Client: Which surface of the target does this nanobody cover? The target is YhaJ, a LysR-family transcriptional regulator.

Target sequence: MAKERALTLEALRVMDAIDRRGSFAAAADELGRVPSALSYTMQKLEEELDVVLFDRSGHRTKFTNVGRMLLERGRVLLEAADKLTTDAEALSRGWETHLTIVTEALVPTPDLFPLIEKLATKSNTPAVDYH

Starting nanobody: QVQLVEYGGGSVQAGGYLRLSCVASGSTISNYPMGWYRQAPGKERELVASIDIYGVTEYADSVKGRFTISRDNAKNTVYLQMNSLKPEDTAVYYCAAKRMPSPDYRYWGQGTQVTVSS

Here is the predicted structure of the unmutated complex.
């Protein structure tokens, strides 16, 4: 059963864009989304956390103290997620490059075929670690 | 129990402007999605503009770029700035508020007449 959570990287990216762009409409434009989708995302987050992230009592909407805290700490999480993605992509490319170099360095003879088969099997084992 | 009263209606020449106000009482509107509807004689009531609790707006295609909805929660008031008015904009304009979680507008003002002459 899938867990439904409103505190997501998506929700944090929405908060970040709202802060930088100054409005839901401008944030939505930056994110390539309709503004009502951002409203829905923020409403679900406030409901799930049972907090008020935006102070709507005045002329313009501002982040509350809780909203500011979540935004600031959320930016650290966003940075970590971006780095994780970058590292995964780099590792994937390095693994492919390494395998190519190893096969080219091996002697291209009929006797090489069983060795390549064993290497391919071993590279799929848990000892190589899934990525 | 939200009570809504519209102000600012009147007669204006085509190309002119008007600003409607909707003053709420009985409750703060800060947690109510708000809208402006209009109804011309012989036509069904139509949504003109809406603004949610976060300030996100939507507009009917016929008024997009000419009308602007806004809210001032400190004054418990919603506005409709109507620019570049056309005779086709002639209608009674109603302020409305949603009662969450219902998708329907439950609270309505009595309406204000807007007349745009050629």
């Amino acid at each position: 059963m899938a867990k439904e959570r409103a505190l997501t990287l998506e929700a944090l990216r929405v908060m970040d864009a709202i802060d930088r762009r100054g409005s839901f409409a401008a944030a939505a434009d930056e994110l390539g989304r309709v503004p009502s989708a951002l409203s829905y995302t923020m409403q679900k987050l406030e409901e799930e956390l049972d907090v008020v992230l935006f102070d709507r009592s005045g002329h313009r909407t501002k982040f509350t103290n809780v909203g500011r805290m979540l935004l600031e700490r959320g930016r650290v999480l966003l940075e970590a997620a971006d780095k994780l993605t970058t590292d995964a992509e780099a590792l994937s490319r390095g693994w492919e490059t390494h395998l190519t170099i190893v096969t080219e360095a091996l002697v291209p003879t009929p006797d090489l075929f069983p060795l390549i088969e064993k290497l391919a099997t071993k590279s799929n084992t848990p000892a190589v670690d899934y990525h | 129990q939200v009570q809504l009263v519209e102000y600012g209606g009147g007669s204006v020449q085509a190309g002119g402007y008007l600003r409607l106000s909707c003053v709420a009482s009985g409750s703060t509107i800060s947690n109510y999605p708000m809208g402006w509807y209009r109804q011309a004689p012989g036509k069904e009531r139509e949504l003109v503009a809406s603004i949610d609790i976060y300030g996100v707006t939507e507009y009917a295609d016929s008024v997009k770029g000419r009308f602007t909805i806004s809210r001032d929660n400190a004054k418990n008031t919603v506005y409709l700035q109507m620019n570049s008015l056309k005779p086709e904009d002639t209608a009674v304009y109603y302020c409305a508020a949603k009662r969450m979680p219902s998708p329907d507008y439950r609270y309505w003002g009595q309406g204000t007449q807007v007349t745009v002459s050629s």

Consultant: It covers a helical patch, including Phe24, Ser39, Gln43 and Glu46, and the neighboring loop around Arg56, mainly through CDR2. Numbering is sequential along each chain, not by an antibody scheme. All structures and binding effects here are computed predictions, not experimental findings.

Client: In CDR1, Asn31 hydrogen-bonds to target Arg56. Any binding penalty from Asn31 to Asp?

Consultant: None; it's a predicted bonus, and this mutant becomes the current lead. Asp31 forms a salt bridge with Arg56, and binder Ser30 now rests against that arginine too. A negative charge probably suits it better than a neutral amide.

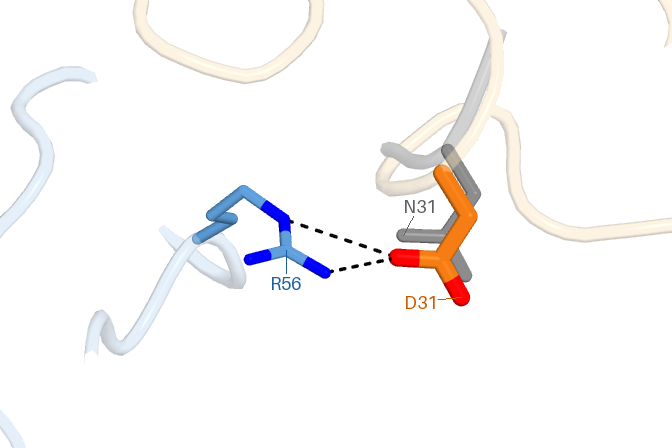
Asn31 to Asp beside target Arg56, with the old side chain gray, the new one orange and target residues blue. In every panel, a dashed line is a polar contact in that particular model; some don't hold up in repeat predictions, and the text doesn't count them.

Client: Asp31 holds that salt bridge, and Asp52 hydrogen-bonds to target Ser39. Tyr54 nestles among target Phe24, Ser39, Met42, Gln43, Glu46 and Phe54, hydrogen-bonding to Glu46 and the Gln43 backbone. After Asp31 to Tyr, Asp52 to Ser and Tyr54 to Leu, does the nanobody bind more or less avidly?

Consultant: Far less avidly, the model suggests, with no reliable binding position. Three polar anchors change together, so none can be singled out.

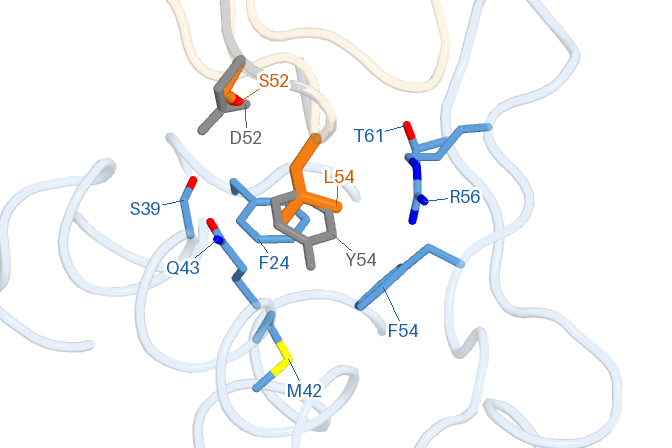
Tyr54 to Leu and Asp52 to Ser, laid onto the earlier pose near target Phe24, Ser39 and Gln43.

Client: Pro33, Gly55 and Lys98, one in each CDR, make no lasting target contact. What happens with Pro33 to Ile, Gly55 to Arg and Lys98 to Pro?

Consultant: Predicted binding gets weaker. Arg55 lies against target His59 and hydrogen-bonds to the Gly58 and His59 backbone, while the other two stay out of contact. That doesn't explain the loss; altered loop shape might.

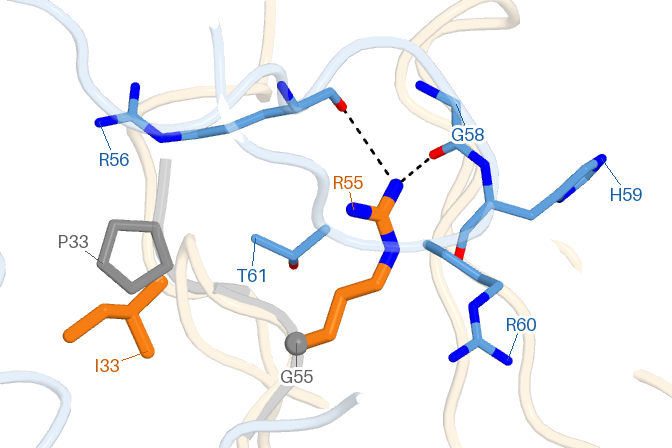
Gly55 to Arg and Pro33 to Ile, with target Gly58, His59 and Arg60.

Client: Binder Ile53 leans on target Arg56, and binder Val56 on target Phe24 and Pro35. Is a mutant with Ile53 to Leu, Val56 to Glu and Asp52 to Ser, altering the Ser39 partner, better, worse or the same?

Consultant: Far worse in the prediction, which finds no convincing way to dock it. A charge against nonpolar Phe24 and Pro35 could be costly, but any of the three may contribute.

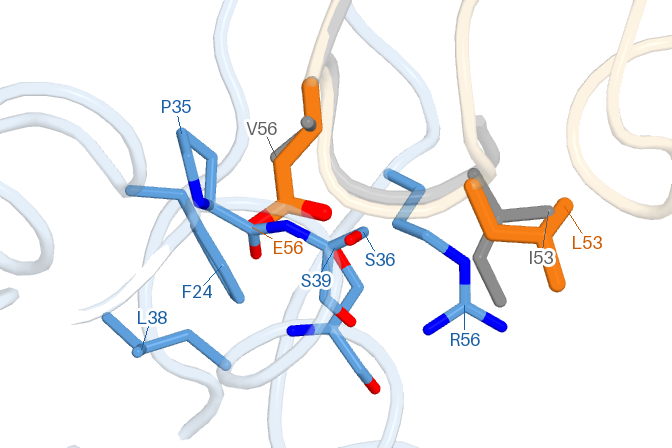
Ile53 to Leu and Val56 to Glu, laid onto the earlier pose near target Phe24, Pro35 and Arg56.

Client: Is Ile53 to Trp alone, at that Arg56 contact, an improvement or a regression?

Consultant: A large predicted regression, again without a dependable pose. The spot probably has little tolerance for a different shape, especially one so bulky.

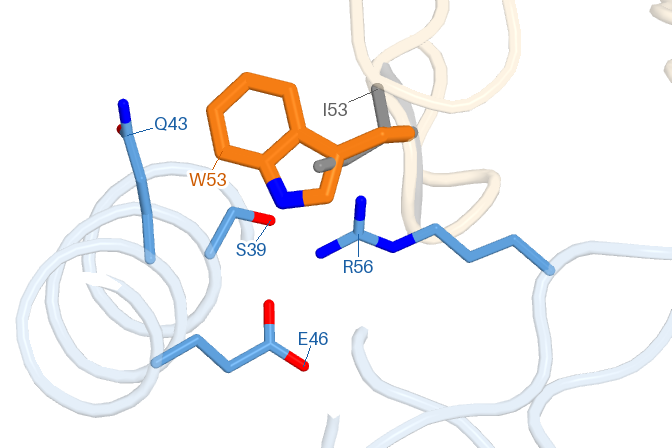
Ile53 to Trp, with target Ser39, Gln43, Glu46 and Arg56.

Client: Ser30 touches target Arg56 and hydrogen-bonds to it through its own backbone. Any penalty from Ser30 to Asn?

Consultant: None predicted, and no bonus either, so we keep serine. Asn30 only grazes Arg56, suggesting that the serine's contact contributes little.

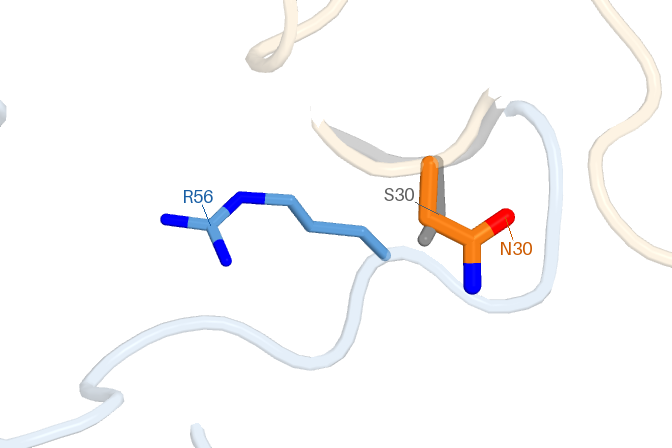
Ser30 to Asn beside target Arg56.

Client: Tyr54 sits in its pocket, hydrogen-bonded to target Glu46 and the Gln43 backbone. After Tyr54 to Phe, is binding more or less avid?

Consultant: Much less avid, according to the model, which cannot place this mutant with confidence. Only the hydroxyl is removed, so the pocket seems to need its hydrogen bonding as well as a ring.

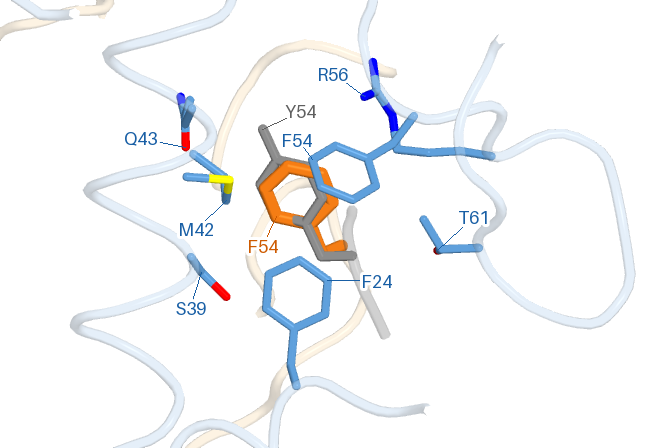
Tyr54 to Phe among target Phe24, Ser39, Met42, Gln43 and Phe54.

Client: Ser30 touches target Arg56, while Gly55 and CDR3's Pro101 have no steady partner. What happens if we go with Ser30 to Leu, Gly55 to Arg and Pro101 to His?

Consultant: Predicted binding improves, and all three enter the current lead. Leu30 keeps the serine's contacts, and binder Tyr54 now also touches Arg56. Arg55 again meets target His59 and the Gly58 and His59 backbone, while His101 touches and hydrogen-bonds to target Gln43. The broader grip probably helps, but no one mutation can take the credit.

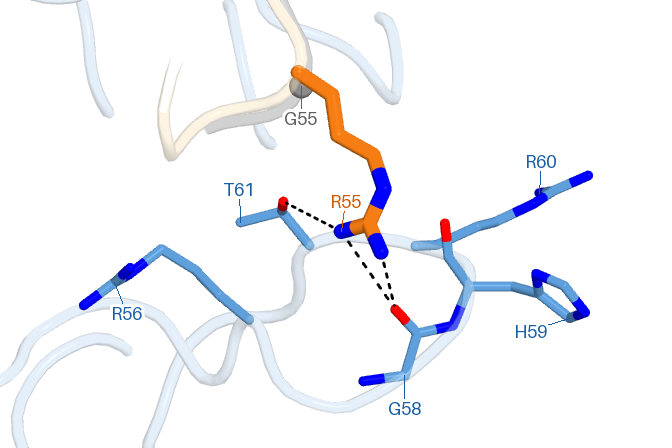
Gly55 to Arg along the target loop from Arg56 to Thr61.

Client: Thr28 in CDR1 has no steady contact. Is Thr28 to Ser better, worse or the same as the current lead?

Consultant: About the same, as modelled, so threonine stays. Ser28 makes no contact either. Elsewhere, His101 gains a hydrogen bond to target Glu47, while Tyr54 loses its packing against target Glu46 and Arg55 its packing against target His59.

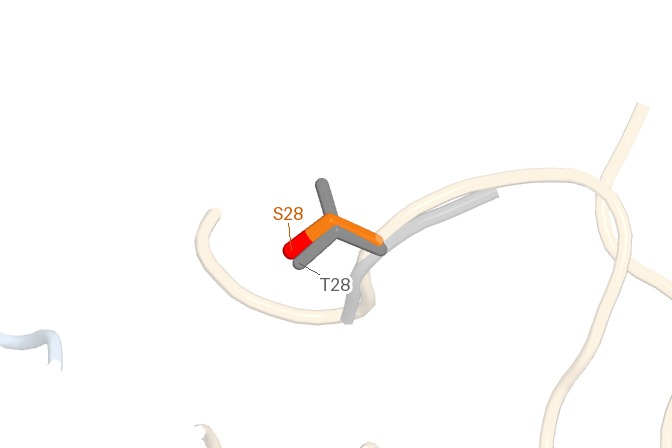
Thr28 to Ser, with no target residue close enough to draw.

Client: Asp52 hydrogen-bonds to target Ser39. Is Asp52 to Glu an improvement or a regression?

Consultant: A predicted regression, although Glu52 keeps that bond. His101 and Tyr54 shift their contacts just as in the harmless Ser28 mutant, so those shifts explain little. Perhaps aspartate's length simply fits best.

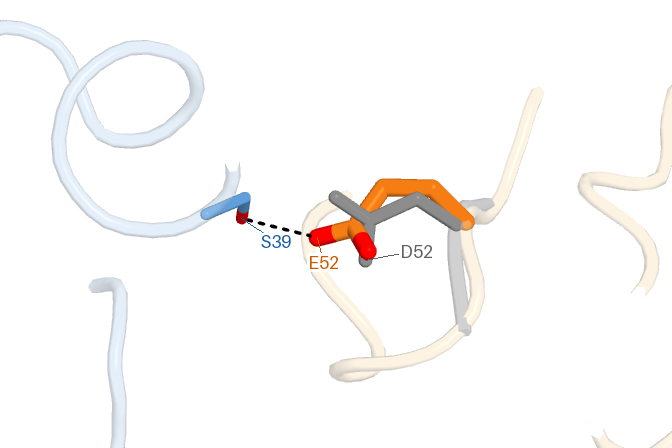
Asp52 to Glu beside target Ser39.

Client: Pro33 still has no regular contact with the target. Any penalty from Pro33 to Leu?

Consultant: None; the model shows a bonus, making this the current lead. Leu33 stays out of contact, but Tyr54's backbone now hydrogen-bonds to target Thr61, Arg55 reaches target Arg60, and binder Met100 meets target Ser39. Leucine may help the loops settle, though isoleucine here belonged to a weaker mutant, so removing proline is no guarantee.

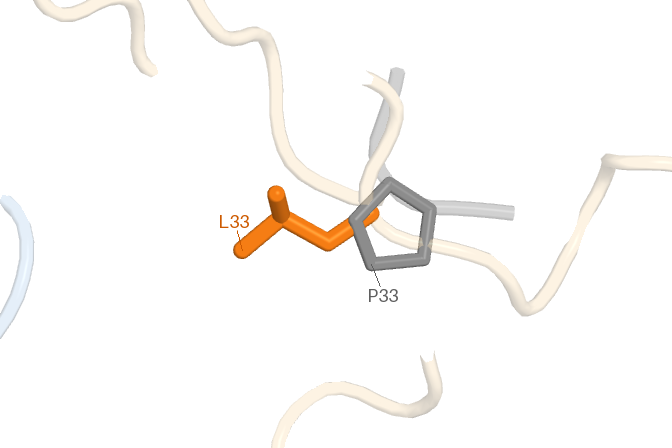
Pro33 to Leu, with no target residue close enough to draw.

Client: Met100 in CDR3 lies against target Ser39 and Gln43. After Met100 to Phe, is binding more or less avid?

Consultant: Less avid, the prediction says. Phe100 touches the same two residues, so the contacts offer no explanation. Flexible methionine may follow the helix surface better than a rigid ring.

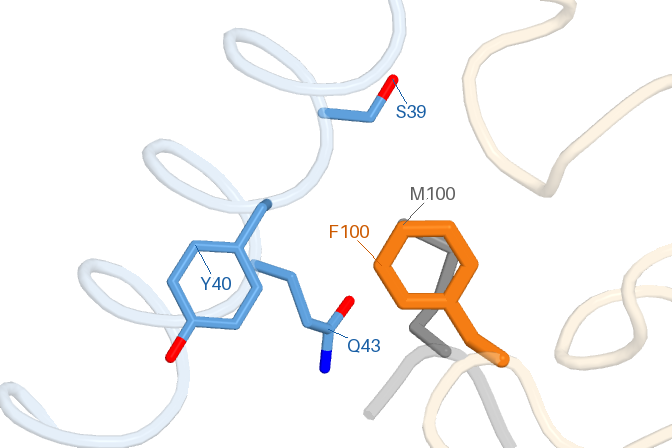
Met100 to Phe beside target Ser39, Tyr40 and Gln43.

Client: Asp104, further along CDR3, has no steady partner. What happens with Asp104 to Gly?

Consultant: Nothing really; predicted binding is roughly unchanged, and aspartate stays. Gly104 makes no contact either, and Arg55 slips off target Arg60 at no evident cost.

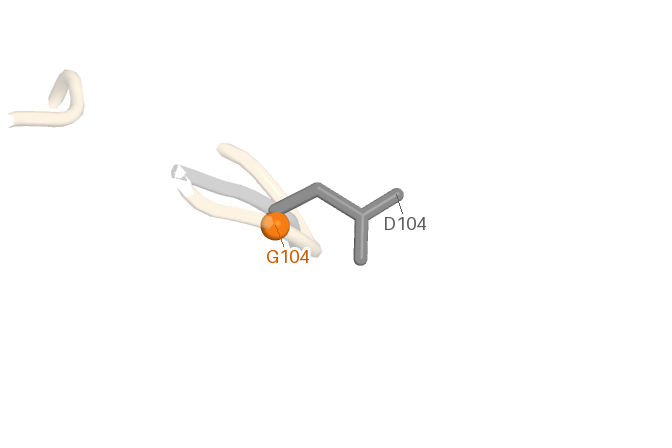
Asp104 to Gly, with no target residue close enough to draw.

Client: Thr28 and Ser102 lack steady contacts, while Met100 touches target Ser39 and Gln43. Is Thr28 to Ser with Met100 to Phe and Ser102 to Arg better, worse or the same?

Consultant: Worse, as computed. Phe100 keeps both contacts, and the others make none. The phenylalanine is the likeliest cause, since it is unfavorable alone.

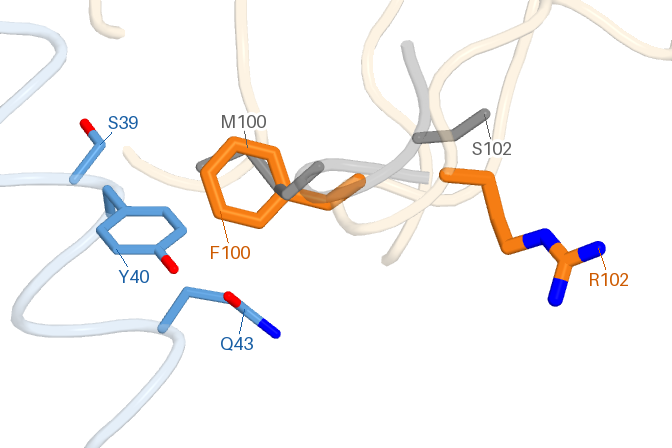
Met100 to Phe and Ser102 to Arg, with target Ser39, Tyr40 and Gln43.

Client: Binder Thr57 and Tyr105 also lack steady contacts. Are Thr57 to Glu and Tyr105 to Thr, with Met100 to Phe at Ser39 and Gln43, an improvement or a regression?

Consultant: A predicted regression. Phe100 now touches only Gln43, and the others gain no contact. Their own effects can't be separated from the phenylalanine's.

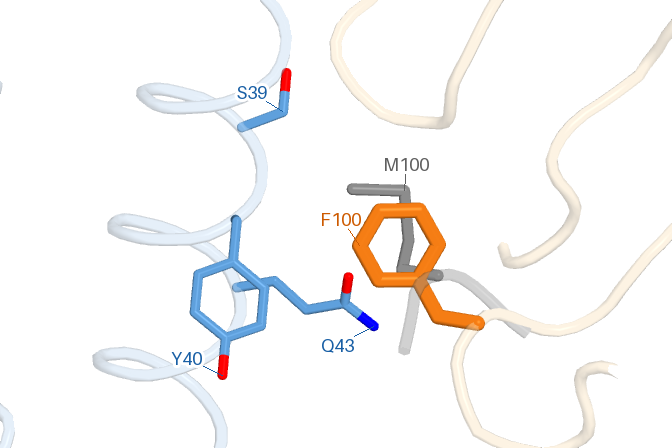
Met100 to Phe near target Ser39, Tyr40 and Gln43.

Client: Ile53 leans on target Arg56, Arg55 grips the target loop from Gly58 to Arg60, and binder Glu58 brushes target Ser36. Any penalty from Ile53 to Val, Arg55 to Tyr and Glu58 to Asp?

Consultant: Yes, a predicted penalty. Tyr55 hydrogen-bonds to the target's Arg56 and Gly58 backbone and lies against Arg56, His59, Arg60 and Thr61, while binder Asp72 meets His59. But Val53 scarcely reaches Arg56, and Asp58 has no steady contact. Poorer packing at position 53 may outweigh the gains, though no mutation is isolated here.

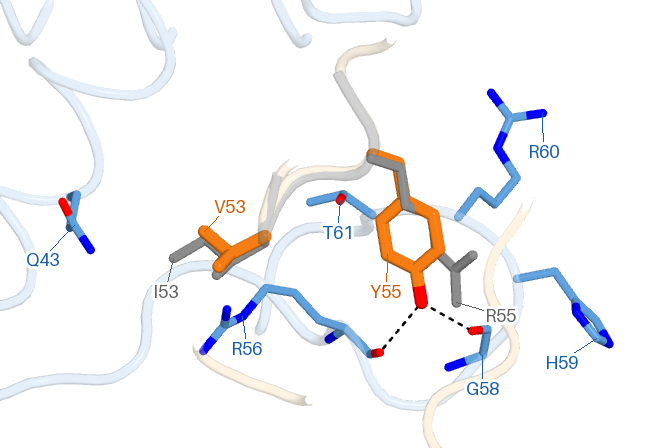
Arg55 to Tyr and Ile53 to Val, with target Arg56, His59, Arg60 and Thr61.

Client: Which design is best overall?

Consultant: The current lead, carrying Ser30 to Leu, Asn31 to Asp, Pro33 to Leu, Gly55 to Arg and Pro101 to His. It is predicted to bind far better than the start, with a confidently modelled interface, although His101 is not among its steady contacts.

Final nanobody: QVQLVEYGGGSVQAGGYLRLSCVASGSTILDYLMGWYRQAPGKERELVASIDIYRVTEYADSVKGRFTISRDNAKNTVYLQMNSLKPEDTAVYYCAAKRMHSPDYRYWGQGTQVTVSS

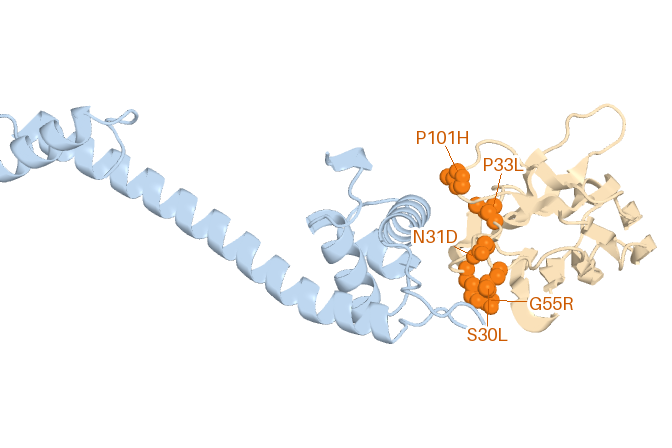
The final complex, with the target pale blue, the binder pale orange and side chains that differ from the start as orange spheres.

Client: So what does this target want from a binder?

Consultant: The predictions favor Tyr54, hydroxyl included, in the pocket lined by target Phe24, Met42, Gln43 and Glu46. Around target Arg56, they favor negatively charged Asp31 and snug Ile53, supported by Leu30 and a hydrogen bond from framework Asn73 to the arginine's backbone. Target Ser39 suits short, acidic Asp52 and flexible Met100.

The best design also has nonpolar Val56 against target Phe24 and Pro35, and Arg55 bonding to the target loop's backbone, though neither is tested alone. Leu33 appears to help indirectly.

The predictions argue against phenylalanine at binder positions 54 and 100, tryptophan at 53 and glutamate at 52. Keeping or adding contacts is not enough; the side chain's shape and chemistry apparently have to fit too.